# Design review: an antibody Fv against a DUF2528 family protein

Target, a DUF2528 family protein from Enterobacterales (possibly a single domain of it): MPNIKRYEIDYDWKANVTVEIDHDIVTDDALHELNNFWSNAEWRVEQHDGVLNAVLKMLAREIIFIQFTAGYTIDGLIKQFDWDSGNGQEGWPPMDGSHGIKIIDTEDLDIDYDDMSIKVKAVPQAA

Starting Fv: VH: QVQLVQSGAEVKKPGASVKVSCKAFGYTFTDYLIHWVRQAPGQGLEWVGWIRADRGTTNYAQKFQGRVTMTRDTSISTAYMELSRLRSDDTAVYYCARSSIYHYYFDIWGQGTMVTVSS VL: DIQMTQSPSSVSASVGDRVTIACRASESIGKNLNWYQQRPGKAPQLLIYAASTLQSGVPSRFSGSGSGTDFTLTINSLQPEDFATYYCQQDLKYPLTFGGGTKLEIK

Co-folded model of the target and the binder:
């Protein structure tokens, strides 16, 4: 039986990313290899209670940024991690499940005018 | 038999709202998206948005943001689209259509609901 | 938004003809391109998804090809029931967008 677990990463009710990980492919060593691609890897492991959480949070942040700027459908988003088609995201494997990580769903940021507030500020006096 | 059945034609005045229903038959409603697509008389197809049946989350085309509300009732396998502050150029046939969560091709369409906005 | 441009806007043909309809995307969409047929007074029906995959129940005289920005729908040996309007649609990015349609008329 495949060792697949589904993870939902929630960004403070404002965005959401759901991925599946096949832990027979994405072992702890593979997770450390992914995390070590970027600087401060040890700090992220400590701050996020392990390498799995560190990788999941970095992945969710990347996906949220992609969707904020580009707005892909789920299939379109998966294709942005496809190195064979001339796409790909530096440091990340394909996200179609072939390398053990699959994007399942996203709930993208919605920037709503009603969530904005405006305050008038005094202009500092020149000396 | 997999099908989507929509509510009947509506005639509205400018400034009113309209709510169109779309009832699903023959499949697990909560496994799919319901999209809304409109077609003005003699014109092409225009995507309005979708609702995800299981979560009730939505994605609207920016053109309709602030005027469209999509909802669903999973107990009766029905999706709804409400369009407010109607104007004459909202006159169109409104279709519901389903897709998977991943691939947004529309394999099942409702029969369409004509909404006429006239003074 | 990704703009989808269809050509021609209309075409006249006879039963038995081979007809080709073009669809161009304003930016590369890979194979995220779907084709629909709409008969007068009816809802659209899916013909082809992922640029070239025939939907179940669609006759083999329909075929799709292309990737990137340029796509074609081909109908081999046109039948009387094929006189309709054809739309392409991209599903790579929001908002989902359709081509303007190609009306296929009997000559």
């Amino acid at each position: 039986m495949p060792n697949i677990k589904r993870y939902e990463i929630d960004y403070d009710w404002k965005a959401n990313v759901t991925v599946e990980i096949d832990h027979d492919i994405v072992t702890d060593d593979a997770l450390h290899e992914l995390n070590n691609f970027w600087s401060n890897a040890e700090w992220r492991v400590e701050q996020h209670d392990g390498v799995l959480n560190a990788v999941l949070k970095m992945l969710a942040r990347e996906i949220i940024f992609i969707q904020f700027t580009a707005g892909y459908t789920i299939d379109g988003l998966i294709k942005q991690f496809d190195w064979d088609s001339g796409n790909g995201q530096e440091g990340w494997p394909p996200m179609d499940g072939s390398h053990g990580i699959k994007i399942i769903d996203t709930e993208d940021l919605d920037i709503d005018y009603d969530d904005m507030s405006i305050k008038v500020k005094a202009v500092p006096q020149a000396a | 038999q997999v099908q989507l059945v929509q509510s009947g034609a509506e005639v509205k005045k400018p400034g009113a709202s309209v709510k169109v229903s779309c009832k699903a038959f023959g499949y697990t409603f909560t496994d799919y998206l319901i999209h809304w697509v409109r077609q003005a008389p003699g014109q092409g197809l225009e995507w309005v948005g979708w609702i995800r049946a299981d979560r009730g989350t939505t994605n609207y085309a920016q053109k309709f943001q602030g005027r469209v509300t999509m909802t669903r009732d999973t107990s009766i396998s029905t999706a709804y689209m409400e369009l407010s502050r109607l104007r004459s150029d909202d006159t169109a046939v409104y279709y519901c259509a389903r897709s998977s969560i991943y691939h947004y091709y529309f394999d099942i369409w409702g029969q369409g609901t004509m909404v006429t906005v006239s003074s | 938004d990704i703009q989808m441009t269809q050509s021609p806007s209309s075409v006249s043909a006879s039963v038995g003809d081979r007809v080709t309809i073009a669809c161009r995307a304003s930016e590369s969409i890979g194979k995220n391109l779907n084709w629909y047929q709409q008969r007068p007074g009816k809802a659209p029906q899916l013909l082809i998804y992922a640029a070239s995959t025939l939907q179940s129940g669609v006759p083999s005289r329909f075929s799709g090809s292309g990737s990137g920005t340029d796509f074609t729908l081909t109908i081999n040996s046109l039948q009387p029931e094929d006189f309709a309007t054809y739309y392409c649609q991209q599903d790579l990015k929001y908002p989902l967008t359709f081509g303007g349609g190609t009306k296929l008329e009997i000559k």

HC and LC mark the binder's heavy and light chains, each numbered sequentially, and residues without either label belong to the target. All structures and binding effects here are computed, and none is measured experimentally.

The site has two parts. A loop and its flanking helical residues, Ala70 to Gln80, face CDR-L1, CDR-L3 and CDR-H3. Strands carrying the acidic Glu8, Asp105 and Glu107 face CDR-H2. Each mutant is built on and compared with the template, the best design so far, initially the starting Fv.

## LC L92F

LC L92F is predicted to bind more weakly than the template. In CDR-L3, LC Leu92 rests against Tyr72 and forms backbone hydrogen bonds with Thr73. A bulkier, rigid ring may disturb that close pairing, although the mutant has no reliable pose to confirm this.

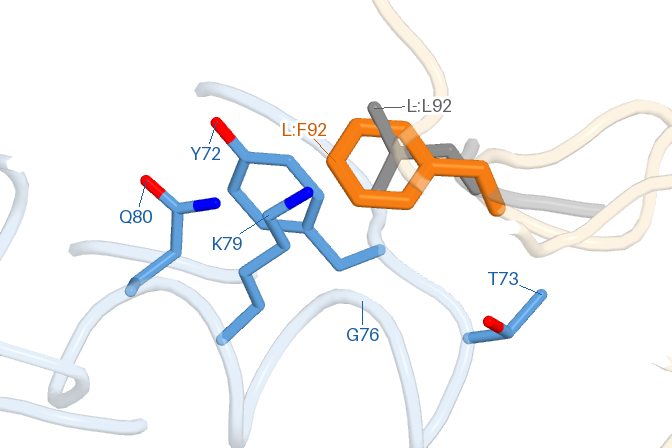
LC L92F beside Tyr72, Thr73 and Gly76, with the old side chain gray, the new one orange and target residues blue. Here and below, any dashes link polar atoms that lie close in one sampled model; only those that persist from model to model count as bonds in the text.

## LC Y94F

This substitution is predicted to destabilize the complex greatly. LC Tyr94, also in CDR-L3, pairs its backbone with that of Gly71 and lies against Tyr72 and Thr73. Phenylalanine lacks only the hydroxyl, so these contacts do not explain the loss, and the mutant's pose is uncertain.

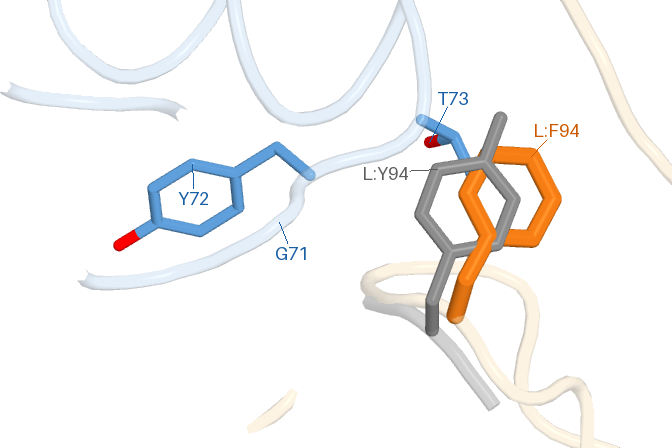
LC Y94F with Gly71, Tyr72 and Thr73.

## LC N32E

Much weaker binding is predicted for LC N32E. The neutral amide of LC Asn32, in CDR-L1, hydrogen-bonds to both Asp75 and Lys79. Glutamate is longer and is plausibly repelled by Asp75, though its placement is unresolved.

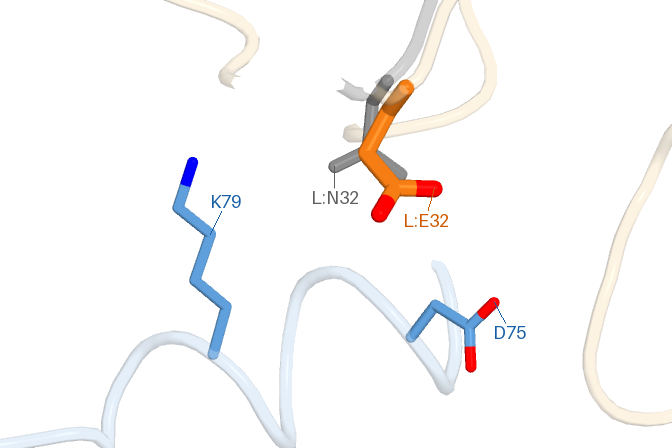
LC N32E with Asp75 and Lys79.

## HC T57S and LC Y94M

Together, HC T57S and LC Y94M are predicted to stabilize the complex, and both enter the template. In CDR-H2, HC Thr57 only grazes Glu107, whereas serine hydrogen-bonds to it. LC Met94 keeps the backbone bond to Gly71 and the contact with Thr73, but loses Tyr72.

Elsewhere, HC Arg55 trades its Glu8 salt bridge for a hydrogen bond to the Thr106 backbone, and HC Tyr102 gains one to the Ile104 backbone. The unbranched serine and flexible methionine may let the loops settle better, but neither can be credited separately.

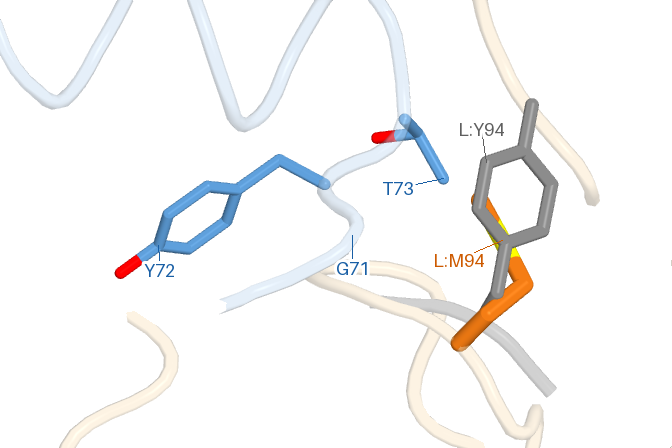
LC Y94M with Gly71, Tyr72 and Thr73.

## HC R55L

The HC R55L mutant is predicted to bind far more weakly. From CDR-H2, HC Arg55 forms salt bridges with Asp105 and Glu107, lies along Glu107 and hydrogen-bonds to the Thr106 backbone. No dependable pose emerges, but leucine presumably sets a hydrophobic group against acids it cannot pair with.

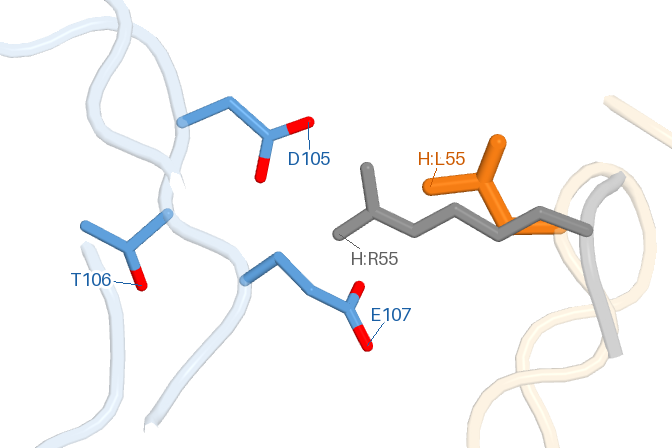
HC R55L laid onto the template's pose, with Asp105, Thr106 and Glu107.

## HC R55H

HC R55H is predicted to destabilize the complex. Histidine still touches Glu107 and hydrogen-bonds to it, but the salt bridges and the Thr106 bond disappear. A shorter, mostly neutral side chain appears to replace arginine only in part.

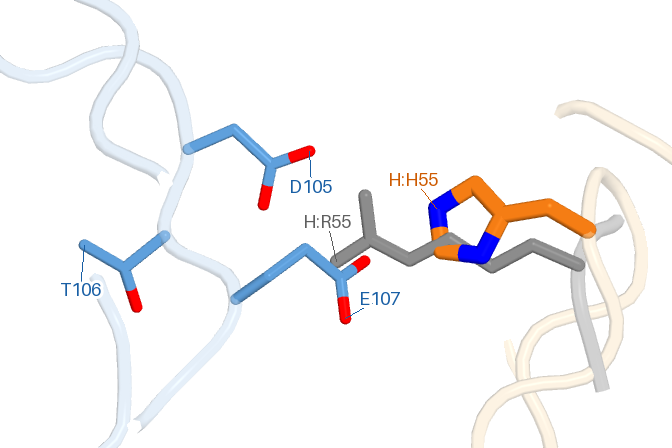
HC R55H with Asp105, Thr106 and Glu107.

## LC N32E and LC M94Y

With LC N32E and the reversion LC M94Y, the Fv is predicted to bind much more weakly. The amide that links Asp75 and Lys79 is removed, along with the methionine against Thr73, and neither replacement can be placed reliably. LC N32E is damaging alone in the starting Fv, making it a likely contributor, while the reversion's share is unknown.

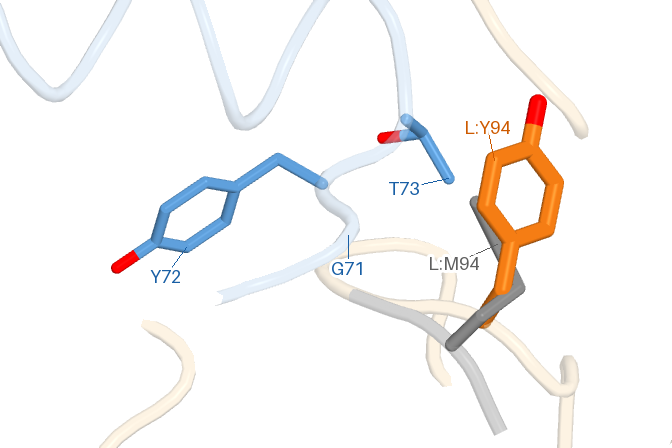
LC M94Y with Gly71, Tyr72 and Thr73.

## LC L92F on the updated template

Here LC L92F is predicted to destabilize the complex severely. Again there is no trustworthy pose. The template's substitutions apparently make no room for a ring where leucine meets Tyr72 and Thr73.

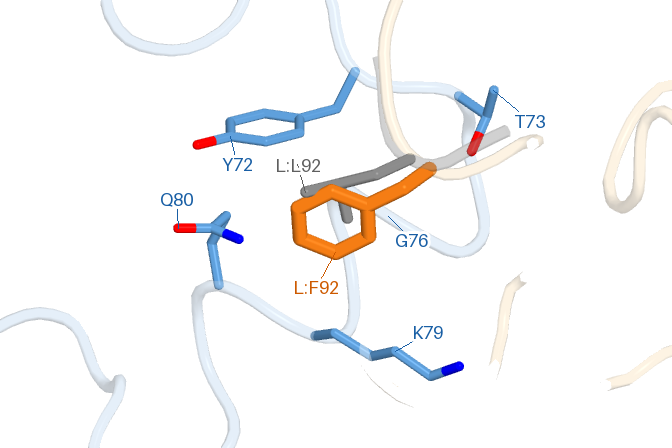
LC L92F with Tyr72, Thr73, Gly76, Lys79 and Gln80.

## LC L92Q

LC L92Q is predicted to bind far more weakly. Glutamine could in principle keep the backbone bonds to Thr73, but its polar tip is probably a poor partner for the Tyr72 ring. Although the pose is uncertain, this result and the phenylalanine mutants suggest that both leucine's shape and its hydrophobicity matter.

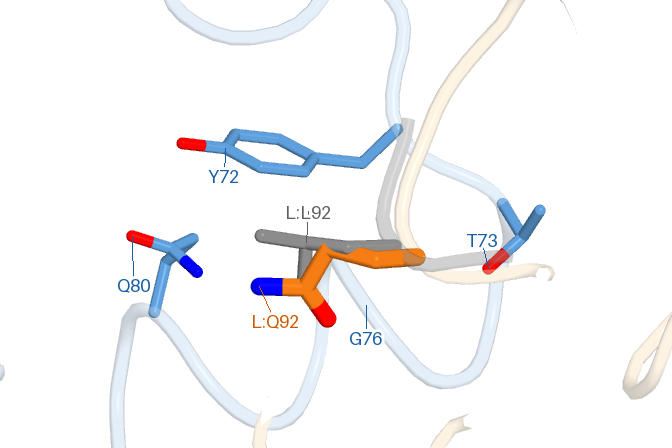
LC L92Q with Tyr72, Thr73, Gly76 and Gln80.

## HC R55S

Weaker binding is predicted for HC R55S. Serine makes no lasting contact with the target, giving up Asp105, Thr106 and Glu107. Histidine, leucine and serine all lack arginine's reach and dependable charge, and leucine may fare worst because it also keeps water from the acids.

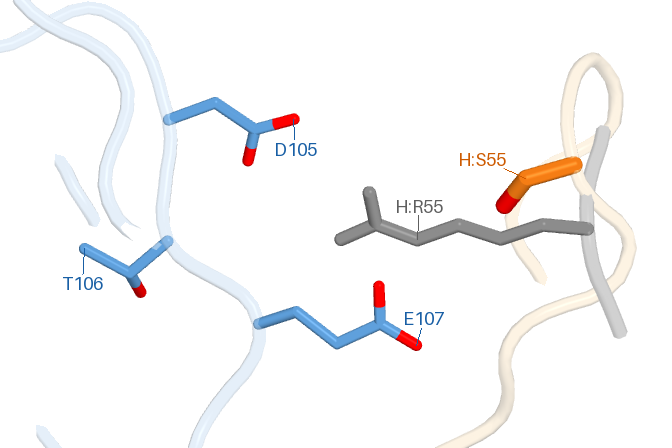
HC R55S with Asp105, Thr106 and Glu107.

## HC Y102K

HC Y102K is predicted to bind more tightly and becomes the template. At this CDR-H3 position, lysine preserves tyrosine's contact with Ile74 and its backbone pairing with Asp75. It loses the hydrogen bond to the Ile104 backbone but now lies against Asp75. Its hydrocarbon stem may suit Ile74 while its charge complements the aspartate, although no salt bridge is modelled.

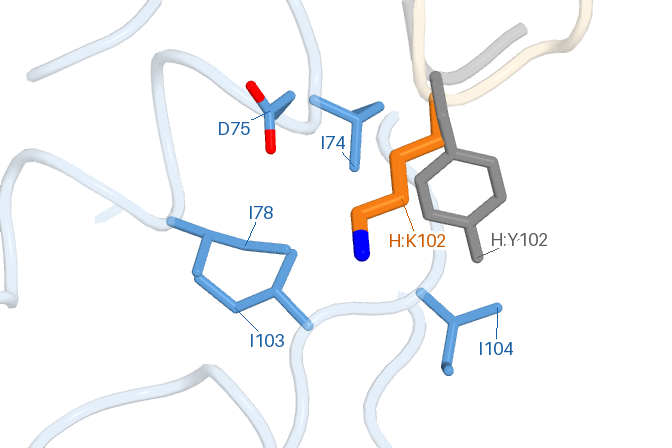
HC Y102K with Ile74, Asp75, Ile78 and Ile104.

## LC D91E

LC D91E is predicted to destabilize the complex greatly. In CDR-L3, LC Asp91 is joined to Thr73 by a hydrogen bond involving the backbone. The charge is unchanged, so the extra methylene may spoil the local geometry, but no reliable pose shows how.

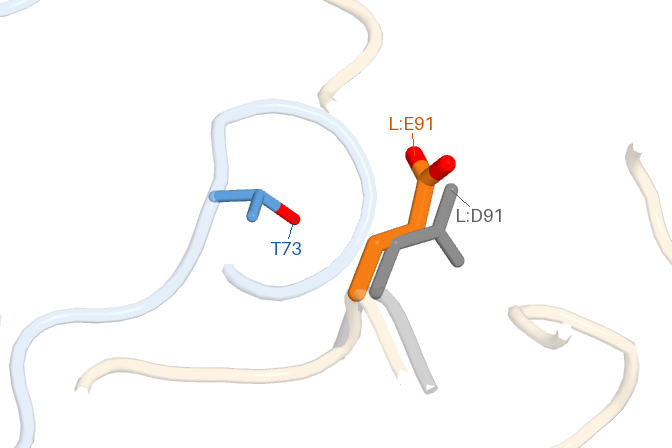
LC D91E with Thr73.

## HC K102Q

With HC K102Q, the Fv is predicted to bind more weakly. Glutamine reproduces tyrosine's pattern, touching Ile74 and bonding to the backbones of Asp75 and Ile104, but loses lysine's packing against Asp75. This suggests that a positive side chain beside Asp75 is worth more than the Ile104 bond.

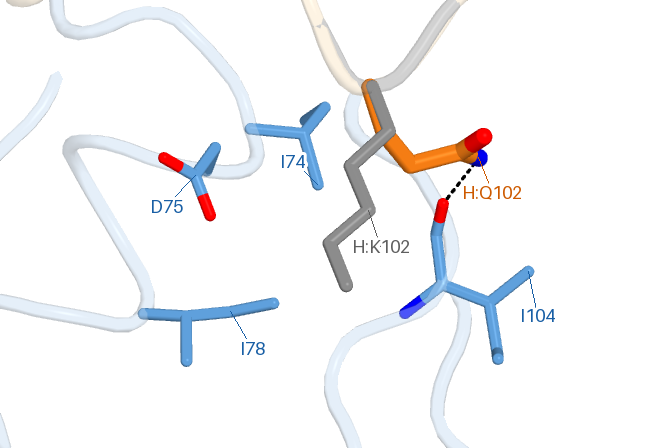
HC K102Q with Ile74, Asp75, Ile78 and Ile104.

## LC D91H and LC K93G

The mutant combining LC D91H and LC K93G is predicted to bind far more weakly. Histidine brings a ring to the position that bonds to Thr73. Glycine removes the LC Lys93 side chain from Tyr72 and may loosen CDR-L3. The pose is unresolved, and the two effects cannot be separated.

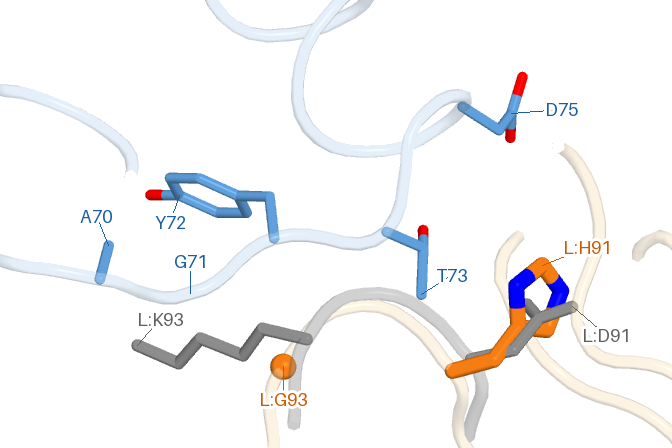
LC D91H and LC K93G laid onto the template's pose, with Ala70 to Thr73 and Asp75.

## HC R52K

HC R52K is predicted to stabilize the complex and is carried forward. In the template's CDR-H2, HC Arg52 forms a salt bridge with Asp105 alone. Lysine keeps it, adds a salt bridge and packing with Glu107, and hydrogen-bonds to the Thr106 backbone.

HC Arg55 meanwhile releases Asp105 and Thr106 and regains Glu8, while HC Ile101 settles against Asp105. The slimmer lysine seems to let the two basic residues share the acidic patch more effectively.

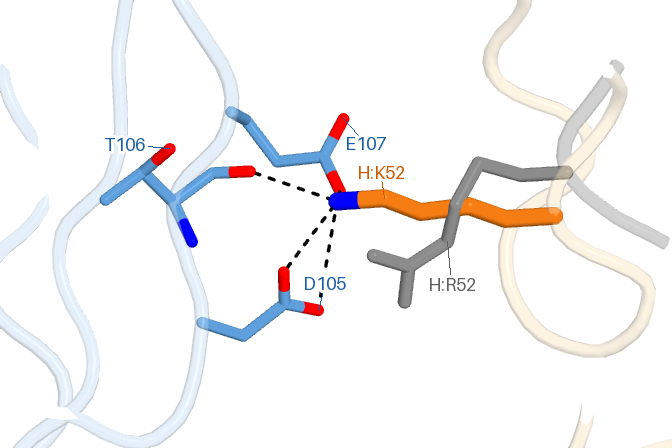
HC R52K with Asp105, Thr106 and Glu107.

## HC Y104Q

Predicted binding is essentially unchanged by HC Y104Q, so the template keeps tyrosine. Either side chain rests on Thr73 from this CDR-H3 position, suggesting that the contact does not need an aromatic ring.

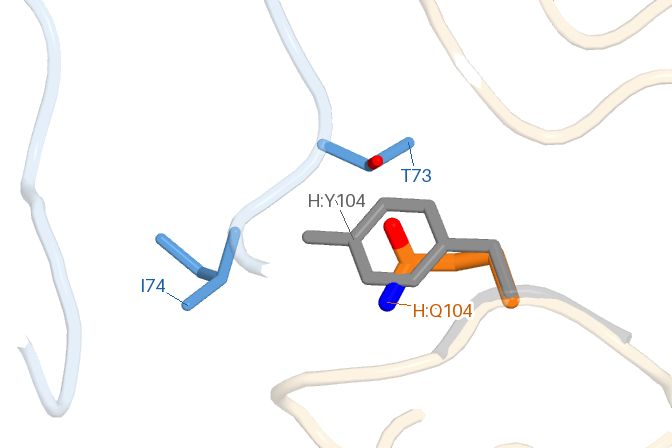
HC Y104Q with Thr73 and Ile74.

## HC K52V

HC K52V is predicted to bind more weakly. Short, uncharged valine holds none of lysine's contacts with Asp105, Thr106 or Glu107. HC Arg55 leaves Glu8 and returns to Asp105 and Thr106, and HC Ser57 touches Glu107 without its hydrogen bond. The arginine apparently cannot cover the whole patch alone.

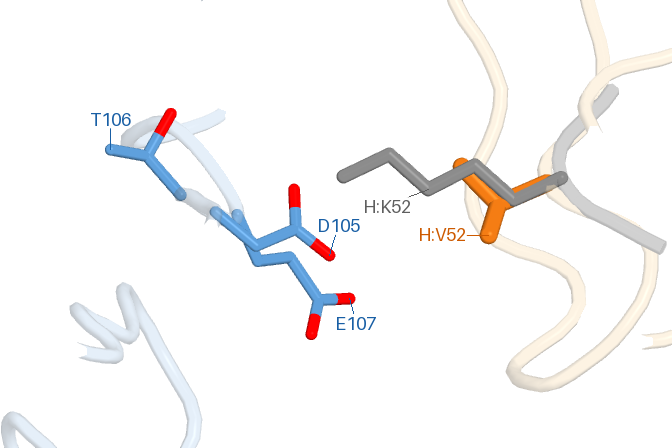
HC K52V with Asp105, Thr106 and Glu107.

## The best design in the series

The top-ranked Fv carries HC R52K, HC T57S, HC Y102K and LC Y94M. It is predicted to bind much more tightly than the starting Fv. Its interface is modelled with confidence, and in it LC Met94 touches Tyr72 as well as Thr73.

Final Fv: VH: QVQLVQSGAEVKKPGASVKVSCKAFGYTFTDYLIHWVRQAPGQGLEWVGWIKADRGSTNYAQKFQGRVTMTRDTSISTAYMELSRLRSDDTAVYYCARSSIKHYYFDIWGQGTMVTVSS VL: DIQMTQSPSSVSASVGDRVTIACRASESIGKNLNWYQQRPGKAPQLLIYAASTLQSGVPSRFSGSGSGTDFTLTINSLQPEDFATYYCQQDLKMPLTFGGGTKLEIK

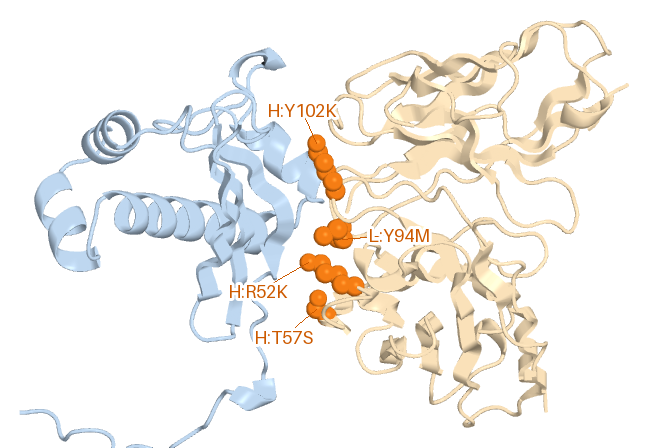
The whole final complex, with the target pale blue, the binder pale orange and side chains that differ from the start as orange spheres.

## What this target wants

Opposite Glu8, Asp105 and Glu107, the predictions favor long, positive side chains, specifically HC Lys52 and HC Arg55, with HC Ser57 adding a hydrogen bond. Around Asp75, they favor lysine at HC 102, which also covers Ile74, and the neutral amide of LC Asn32.

Along Gly71 to Thr73, they favor a closely fitted CDR-L3 that keeps its backbone hydrogen bonds, with short LC Asp91 and aliphatic LC Leu92. LC Lys93 and LC Met94 supply packing, though, like HC Ser57, they are assessed only in paired substitutions. HC 104 accepts tyrosine or glutamine.

The predictions argue against uncharged residues at HC 52, 55 or 102, glutamate at LC 32 or 91, phenylalanine at LC 92 or 94, and glutamine at LC 92.